Researcher: The target is the electron transfer subunit of bacterial dihydroorotate dehydrogenase B, and the design is a 65-residue minibinder.

Target sequence: MYDFEVASNDAVGEKVYRLVMRSPELASELRPGQFMNVAVPGDASHIVRLPFSFASTDPEAGTVELIYAVVGEGTRRLSEMPAGSTSTVVGPCGNGWDVKPGGRALAVAGGVGAPPVIAAARALAEAGREVDVVLGAQTKSRLWGEDDARALGAGEVVVTTDDGSYGMRGFTTQAMEALLARHEYDLVVTCGPAVMMAGVARLAEGAGVACQASLERMMTCGFGACSTCNVAMRAGGYKSCCMDGPVFDASEVAW

Starting binder sequence: MEEHKEKLRVKAAHFLPIFLSSNDEQMRPFFREFIGDYVFDNDLEYNDEVEEFVEELIEEVRRSR

A model of the two together, with the target as the first chain:
């Protein structure tokens, strides 16, 4: 468990915030696809820790960048933390992306799944892979990560919006189908809405491409206490998202 | 609420075929998340009508088999 200080906490889109946490040890220890449990201060009835993945780390500055959406009371209270305020964080937690050299990789993110996917894409590119990125959002004002995807040197960056306000009108899986027709991939990484990841996993399986999925959105407590983040396995039984994941081989998940 | 359901059905048409071999227990958490995200994003209340719509989508998959 570490202390952190809020370096900045600003809206970067509609209900989308960028939190920069100053926590030097955590910034050096986090690996892509891992998460951290952030304490939300000011709860009058109980203390709540929320699990978050990260978008990037800067070990020299001692900072961790989170991108999050306000989706409930806890994230609303987090969005109200001003610069200079402090709290506690537990991490690194979980099993991150399996990042190895190889052929071309495809990264597919929807909504708040963009941070861990951008972190994966960056690590895969640093490992020497060509990487294409698909980023989906409901509308342009909810989109995050396009500039980061281009800055890491991605080959193709495709943005989809449900309403067509920016990029391609449609869903990430439609963009994925087009990319699968143009390129041969040996890895897909994905994080986003569960229905999106089910579609991504199906498309990857049909193309014979290995797929890793982060099911981090299923987490509630992030340390196994609540037993609400059980992931059904294709072979039967369940695994804990926070203890066994959050990153899984998508072929092993019952979608 | 009817306008919102129509928008949700248009979106759902892209993924409902994925669940043609799924049972209700597999579908329900996925469809709750899908609809719940929309409800929250549009400042709507998650109520019994919303839960009924989750079950309507599950039934639609069953009818498509």
């Amino acid at each position: 468990m570490y202390d952190f200080e809020v370096a900045s906490n600003d809206a970067v889109g509609e209900k989308v915030y960028r939190l920069v946490m100053r926590s030097p040890e955590l910034a050096s220890e986090l690996r892509p696809g891992q998460f951290m449990n952030v304490a939300v201060p000011g709860d009058a009835s109980h203390i709540v820790r929320l699990p978050f993945s990260f978008a990037s780390t800067d070990p020299e500055a001692g900072t961790v960048e989170l991108i999050y959406a306000v989706v409930g009371e806890g994230t609303r209270r987090l969005s109200e933390m001003p610069a200079g305020s402090t709290s506690t964080v537990v991490g690194p937690c979980g099993n991150g992306w399996d990042v190895k050299p190889g052929g071309r990789a495809l990264a597919v993110a929807g909504g708040v799944g963009a941070p861990p996917v951008i972190a994966a894409a960056r690590a895969l590119a640093e490992a020497g892979r060509e990487v294409d990125v698909v980023l989906g959002a409901q509308t342009k004002s909810r989109l995050w990560g396009e500039d980061d995807a281009r800055a890491l040197g991605a080959g193709e960056v495709v943005v989809t919006t449900d309403d067509g306000s920016y990029g391609m009108r449609g869903f990430t899986t439609q963009a994925m189908e087009a990319l699968l027709a143009r390129h041969e991939y040996d890895l897909v990484v994905t994080c986003g809405p569960a229905v999106m990841m089910a579609g991504v996993a199906r498309l990857a399986e049909g193309a014979g491409v290995a797929c890793q999925a982060s099911l981090e959105r299923m987490m509630t407590c992030g340390f196994g206490a609540c037993s609400t983040c059980n992931v059904a396995m294709r072979a039967g039984g369940y695994k804990s998202c926070c203890m066994d994941g959050p990153v899984f081989d998508a072929s092993e998940v019952a979608w | 609420m009817e306008e919102h359901k129509e928008k949700l059905r248009v979106k759902a048409a892209h993924f409902l075929p994925i669940f043609l071999s799924s049972n209700d227990e597999q579908m329900r958490p996925f469809f709750r998340e899908f609809i719940g995200d929309y409800v929250f994003d549009n400042d709507l209340e998650y109520n019994d009508e919303v839960e009924e719509f989750v079950e309507e989508l599950i039934e639609e998959v069953r009818r498509s088999r």

What is the site like?

Modeller: The target has a nonpolar patch running from P193 to G199, with F171 and W255 also in the site. Its charged residues there include K15, R142, R202, R217, E14 and D162. All structures here are computed, and each mutation's effect is inferred from a predicted interface, with nothing measured. The starting binder has no reliable placement on the target.

Researcher: Does F30→Y, in the binder's second helix, leave affinity intact?

Modeller: Predicted affinity actually increases. The binder now takes a defined position, with Y30 against target A194, V195 and W255. Tyrosine keeps the aromatic ring and adds a hydroxyl, which may suit the partly exposed edge of a nonpolar patch. The mutation is carried forward.

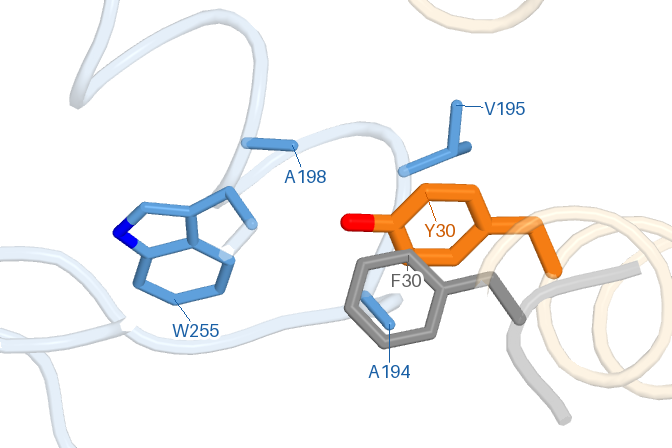
F30→Y beside target A194, V195, A198 and W255, with the old side chain gray, the new one orange and target residues blue. Dashes in these pictures mark polar contacts in a single prediction; the text counts only contacts that most of the models share.

Researcher: Is the F40→M variant, also in the second helix, worse at binding than the best design so far?

Modeller: Yes, it is predicted to be far worse. Binder F40 rests against target K15, V70 and V71 and makes a backbone hydrogen bond to K15. With methionine, no dependable binding arrangement emerges. The backbone could still form that bond, so the likelier loss is the broad, rigid ring.

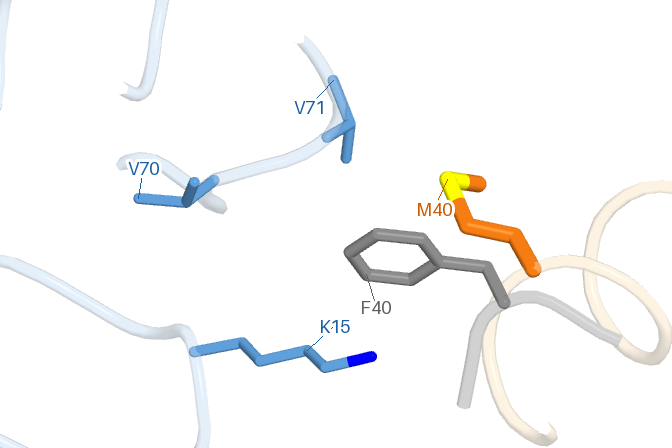
F40→M beside target K15, V70 and V71.

Researcher: Could I18→A/Y30→L, in the first and second helices, give a tighter hold?

Modeller: No, the modelled hold is looser. Binder I18 lies against target V195, A198, G199 and R202, while Y30 covers A194, V195 and W255. The variant's placement is uncertain. Both mutations shrink side chains on the nonpolar patch, but their effects cannot be separated.

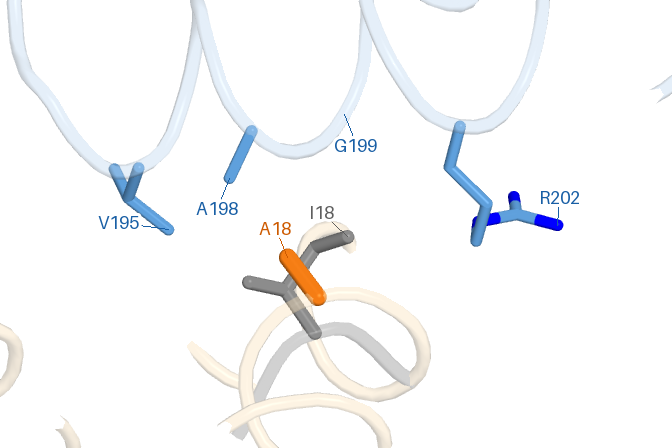
I18→A beside target V195, A198, G199 and R202.

Researcher: Does affinity survive D37→N in the second helix?

Modeller: No, predicted affinity drops sharply. Binder D37 forms a salt bridge with target R217, and with asparagine the binder has no settled position. Asparagine is nearly the same size but neutral, which suggests that the negative charge matters.

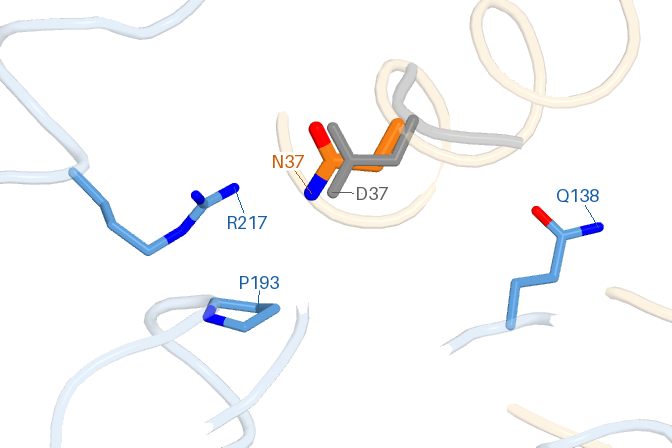
D37→N beside target Q138, P193 and R217.

Researcher: Is F15→N, in the first helix, worse than the best design so far?

Modeller: Yes, its computed binding is much worse. Binder F15 sits against target V195, whereas the variant cannot be placed reliably. A small polar amide is probably a poor substitute for a ring covering a nonpolar surface.

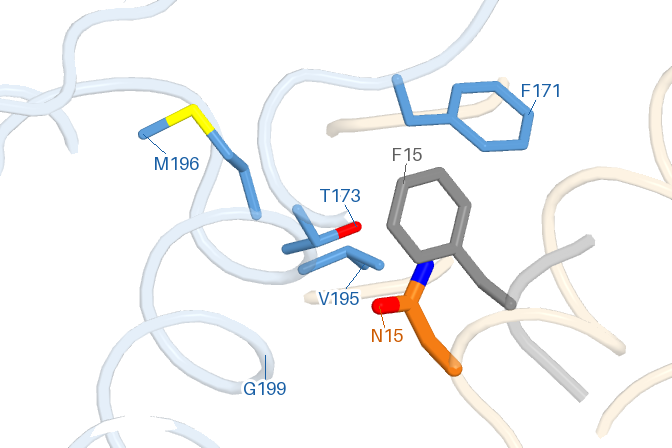
F15→N beside target F171, T173, V195 and M196.

Researcher: Could F40→I tighten the hold?

Modeller: No, a looser hold is predicted, though the setback is smaller than with methionine. The packing of binder F40 on target K15, V70 and V71 again gives way to an uncertain placement. Both replacements are nonpolar, so hydrophobicity alone seems insufficient here.

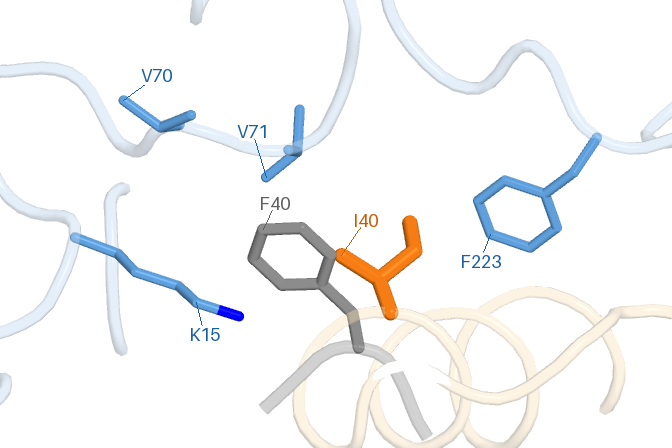
F40→I beside target K15, V70, V71 and F223.

Researcher: Does K11→A, in the first helix, preserve affinity?

Modeller: No, expected affinity drops. Binder K11 pairs with target D162 in a salt bridge and lies along F171. Alanine has neither the charge nor the reach for this, which may be why the variant finds no clear docking position.

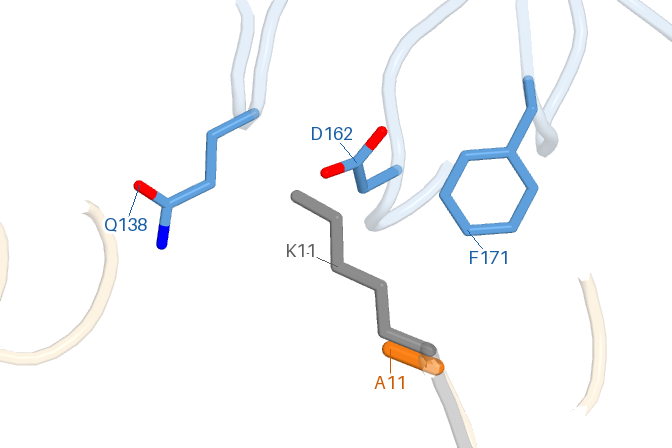
K11→A beside target Q138, D162 and F171.

Researcher: Is the D37→H variant a poorer binder than the best design so far?

Modeller: Yes, far poorer in the prediction. No convincing complex remains to show the salt bridge to target R217. Histidine is bulkier and mostly neutral, so this agrees with the asparagine result in pointing to a need for an acid.

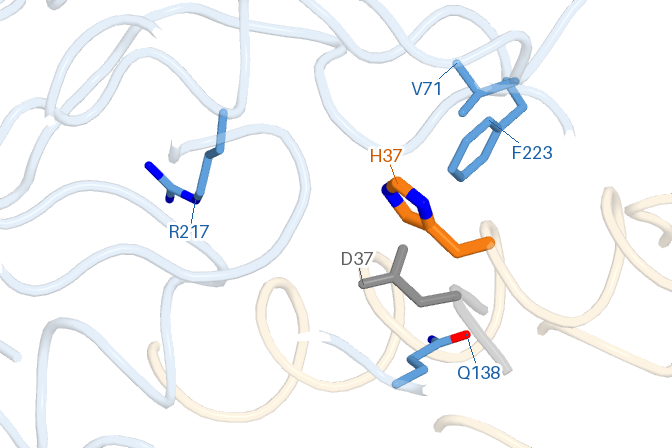
D37→H beside target V71, Q138, R217 and F223.

Researcher: Could Y38→L, in the second helix, strengthen the binder's grip?

Modeller: No, the modelled grip is much looser. Binder Y38 only grazes target Q138, yet leucine leaves the binding position unresolved. So faint a contact does not explain so large a loss.

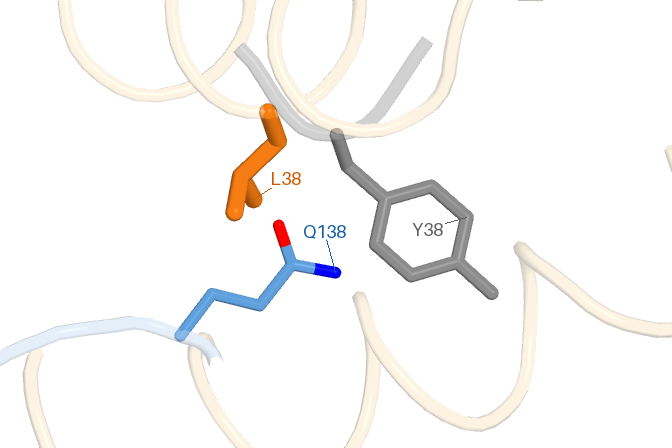
Y38→L beside target Q138.

Researcher: Does F34→M, in the same helix, leave affinity intact?

Modeller: Predicted affinity in fact rises. Neither phenylalanine nor methionine at binder position 34 touches the target consistently, so the contacts offer no explanation. A flexible side chain might help the binder's helices settle together, but that is conjecture. M34 joins Y30 in the best design so far.

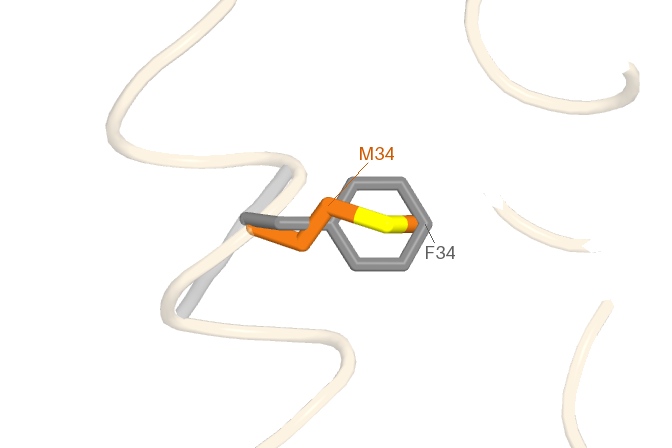
F34→M, with no target residue close enough to be drawn.

Researcher: Is D37→A/D41→L, both in the second helix, worse than that design?

Modeller: Yes, predicted binding is far worse. Binder D37 bridges to target R217, while D41 lies against Q138 and R142 and forms a salt bridge with the latter. Without these acids, the binder has no trustworthy placement. Other D37 replacements are very damaging alone, so the cost of changing D41 remains unknown.

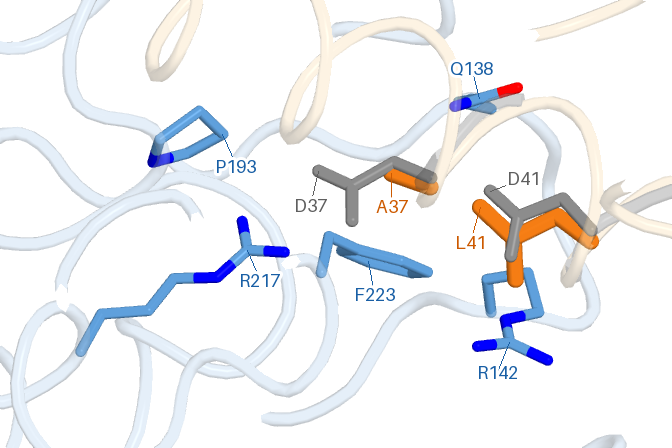
D37→A/D41→L laid onto the earlier design's pose, beside target Q138, R142, P193, R217 and F223.

Researcher: With M34 now in the binder, could Y38→L give a tighter hold?

Modeller: No, the computed hold is again much looser. This time the binder can be placed, and L38 makes no lasting contact where tyrosine brushes target Q138. Binder M34 now meets target V195, and binder D43 moves away from the like charge of target E14. Neither shift looks harmful, so Y38 may have a role in supporting the binder's own structure.

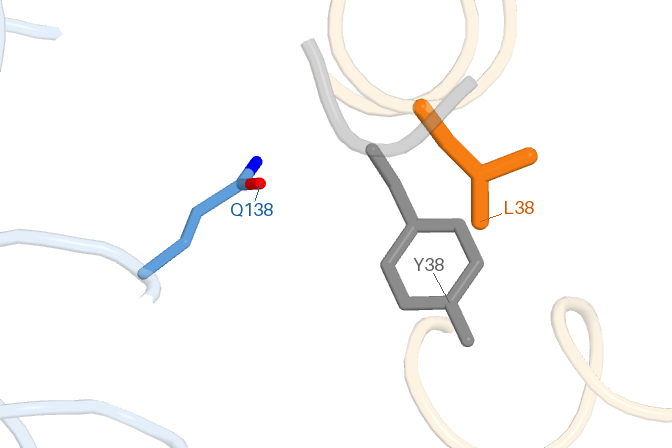
Y38→L beside target Q138.

Researcher: Is affinity intact after G36→F in the second helix?

Modeller: No, predicted affinity falls. Binder G36 lightly touches target F223, whereas phenylalanine just reaches V71. The large ring gains little packing and may be awkward to accommodate, although these light contacts do not establish the cause.

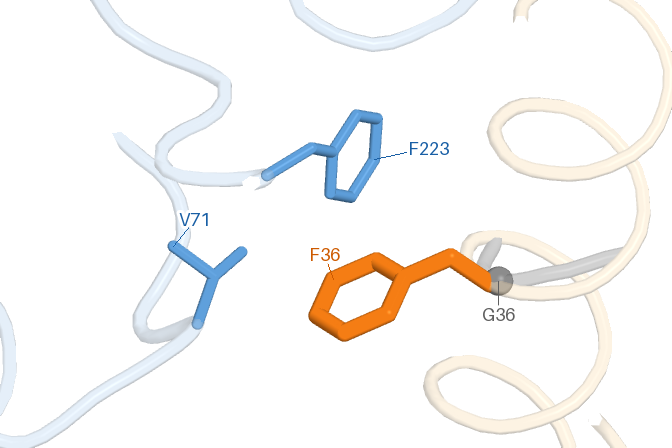
G36→F beside target V71 and F223.

Researcher: Does E33→H, in that helix too, bind worse than the best design so far?

Modeller: Yes, it is expected to bind far worse. Binder E33 lies against target P193 and R217, hydrogen bonds to the backbone of A194 and forms a salt bridge with R217. Histidine leaves the docking uncertain, probably because it cannot reproduce the carboxylate's charge and geometry.

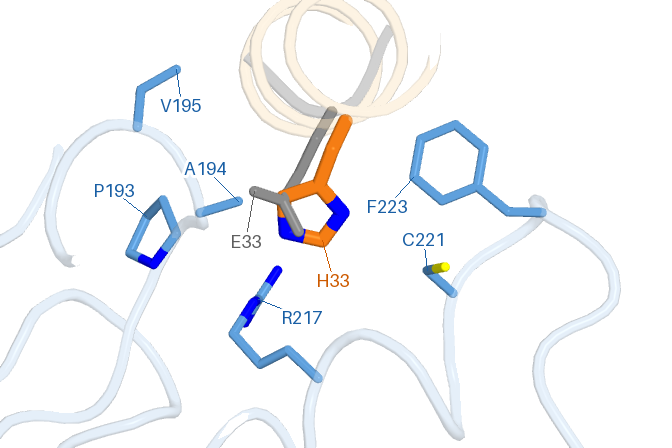
E33→H beside target P193, A194, V195 and R217.

Researcher: Could F15→Y/I18→V, both in the first helix, tighten the hold?

Modeller: Yes, a tighter hold is predicted. Binder Y15 rests on target V195 and M196, as phenylalanine does in the preceding design. The smaller V18 keeps target V195, A198 and R202 but loses G199, and binder F40 loses target V70. The pair may fit the nonpolar patch more comfortably, though the contacts show no obvious gain and neither mutation can take the credit alone. Both are carried forward.

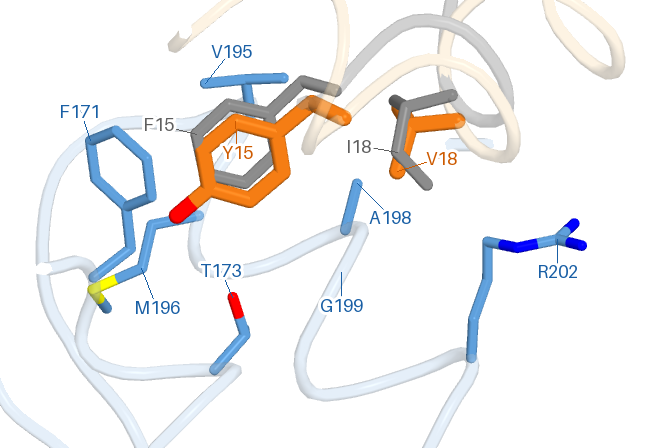
F15→Y/I18→V beside target T173, V195, M196, A198, G199 and R202.

Researcher: Does S22→M, in a binder loop, leave affinity unchanged?

Modeller: No, computed affinity increases. Serine and methionine both only skim target W255. Elsewhere, binder P17 comes against target R202, binder V18 leaves V195, and binder Q26 loses its hydrogen bonds to the target backbone at A254 and W255. This suggests a small repositioning, without clearly explaining the gain. M22 is kept.

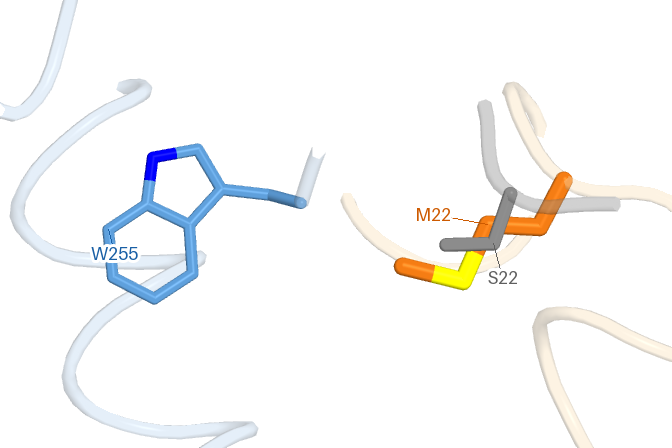
S22→M beside target W255.

Researcher: Is K11→L/Y15→F worse than the best design so far?

Modeller: Yes, modelled binding is worse. Binder L11 still meets target F171 but cannot form the salt bridge to D162. Binder F15 keeps target V195 and M196 but loses T173, which Y15 reaches in the best design so far. Binder M34 and F40 gain contacts with target V195 and V70, respectively. Losing the salt bridge would fit the K11→A result, but the missing hydroxyl could also contribute.

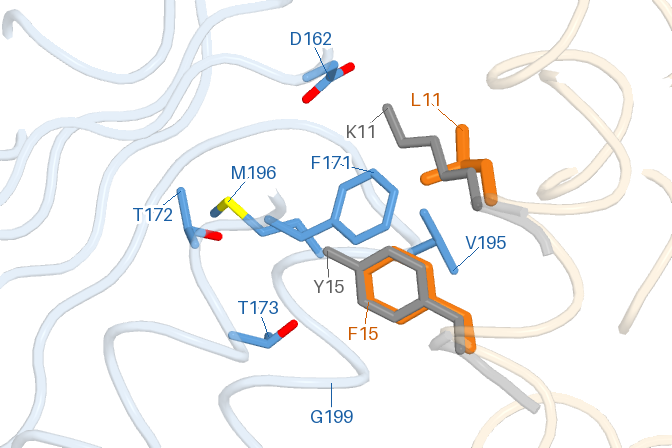
K11→L/Y15→F beside target D162, F171, T173, V195 and M196.

Researcher: Could P17→E, in the first helix, give a firmer hold?

Modeller: No, the predicted hold stays similar. Glutamate keeps proline's packing against target R202 and adds a salt bridge to it, while binder F40 regains target V70. An exposed salt bridge competes with water, which may explain the lack of benefit. The binder retains P17.

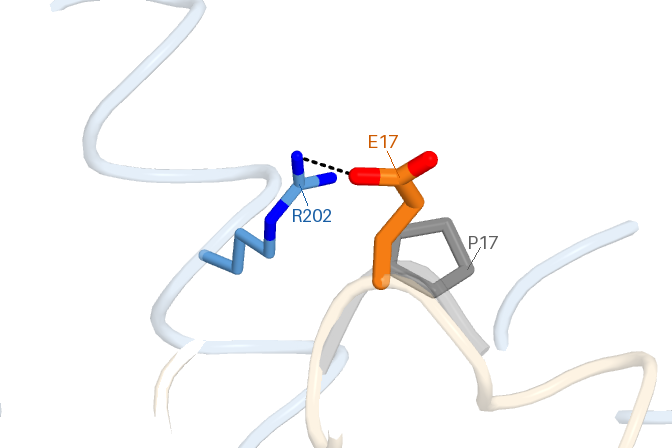
P17→E beside target R202.

Researcher: Which design is best overall?

Modeller: The one carrying F15→Y/I18→V/S22→M/F30→Y/F34→M. It is predicted to bind far better than the start, with a confidently modelled interface.

Its sequence: MEEHKEKLRVKAAHYLPVFLSMNDEQMRPYFREMIGDYVFDNDLEYNDEVEEFVEELIEEVRRSR

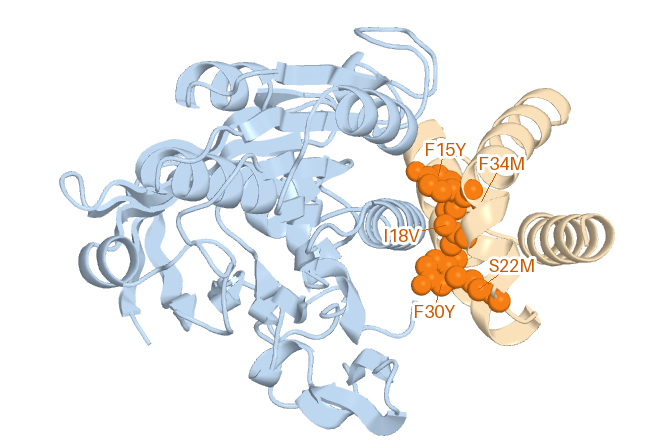
The whole final complex, with the target pale blue, the binder pale orange and side chains that differ from the start as orange spheres.

Researcher: What does this target want from a binder?

Modeller: The predictions favor nonpolar packing supported by well-placed charges. Binder Y15, V18, F19 and Y30 cover the patch around target V195, with Y30 extending to W255. Tyrosine is preferred to phenylalanine at position 30, while Y15 and V18 are supported as a pair. At binder position 40, phenylalanine suits target K15 and V71 better than methionine or isoleucine does.

They also favor acids at binder positions 33 and 37, facing target R217, and lysine at 11, facing D162. Binder D41 pairs with target R142, and binder H14 hydrogen bonds to target T173, though no variant isolates either. Methionines at binder positions 22 and 34 and tyrosine at 38 are favored despite little direct contact.

The changes to avoid, by these predictions, are neutralizing the acids facing target R217, shortening binder K11 to alanine, putting a small polar residue at 15, adding a bulky ring at 36, and removing the rings at 38 or 40.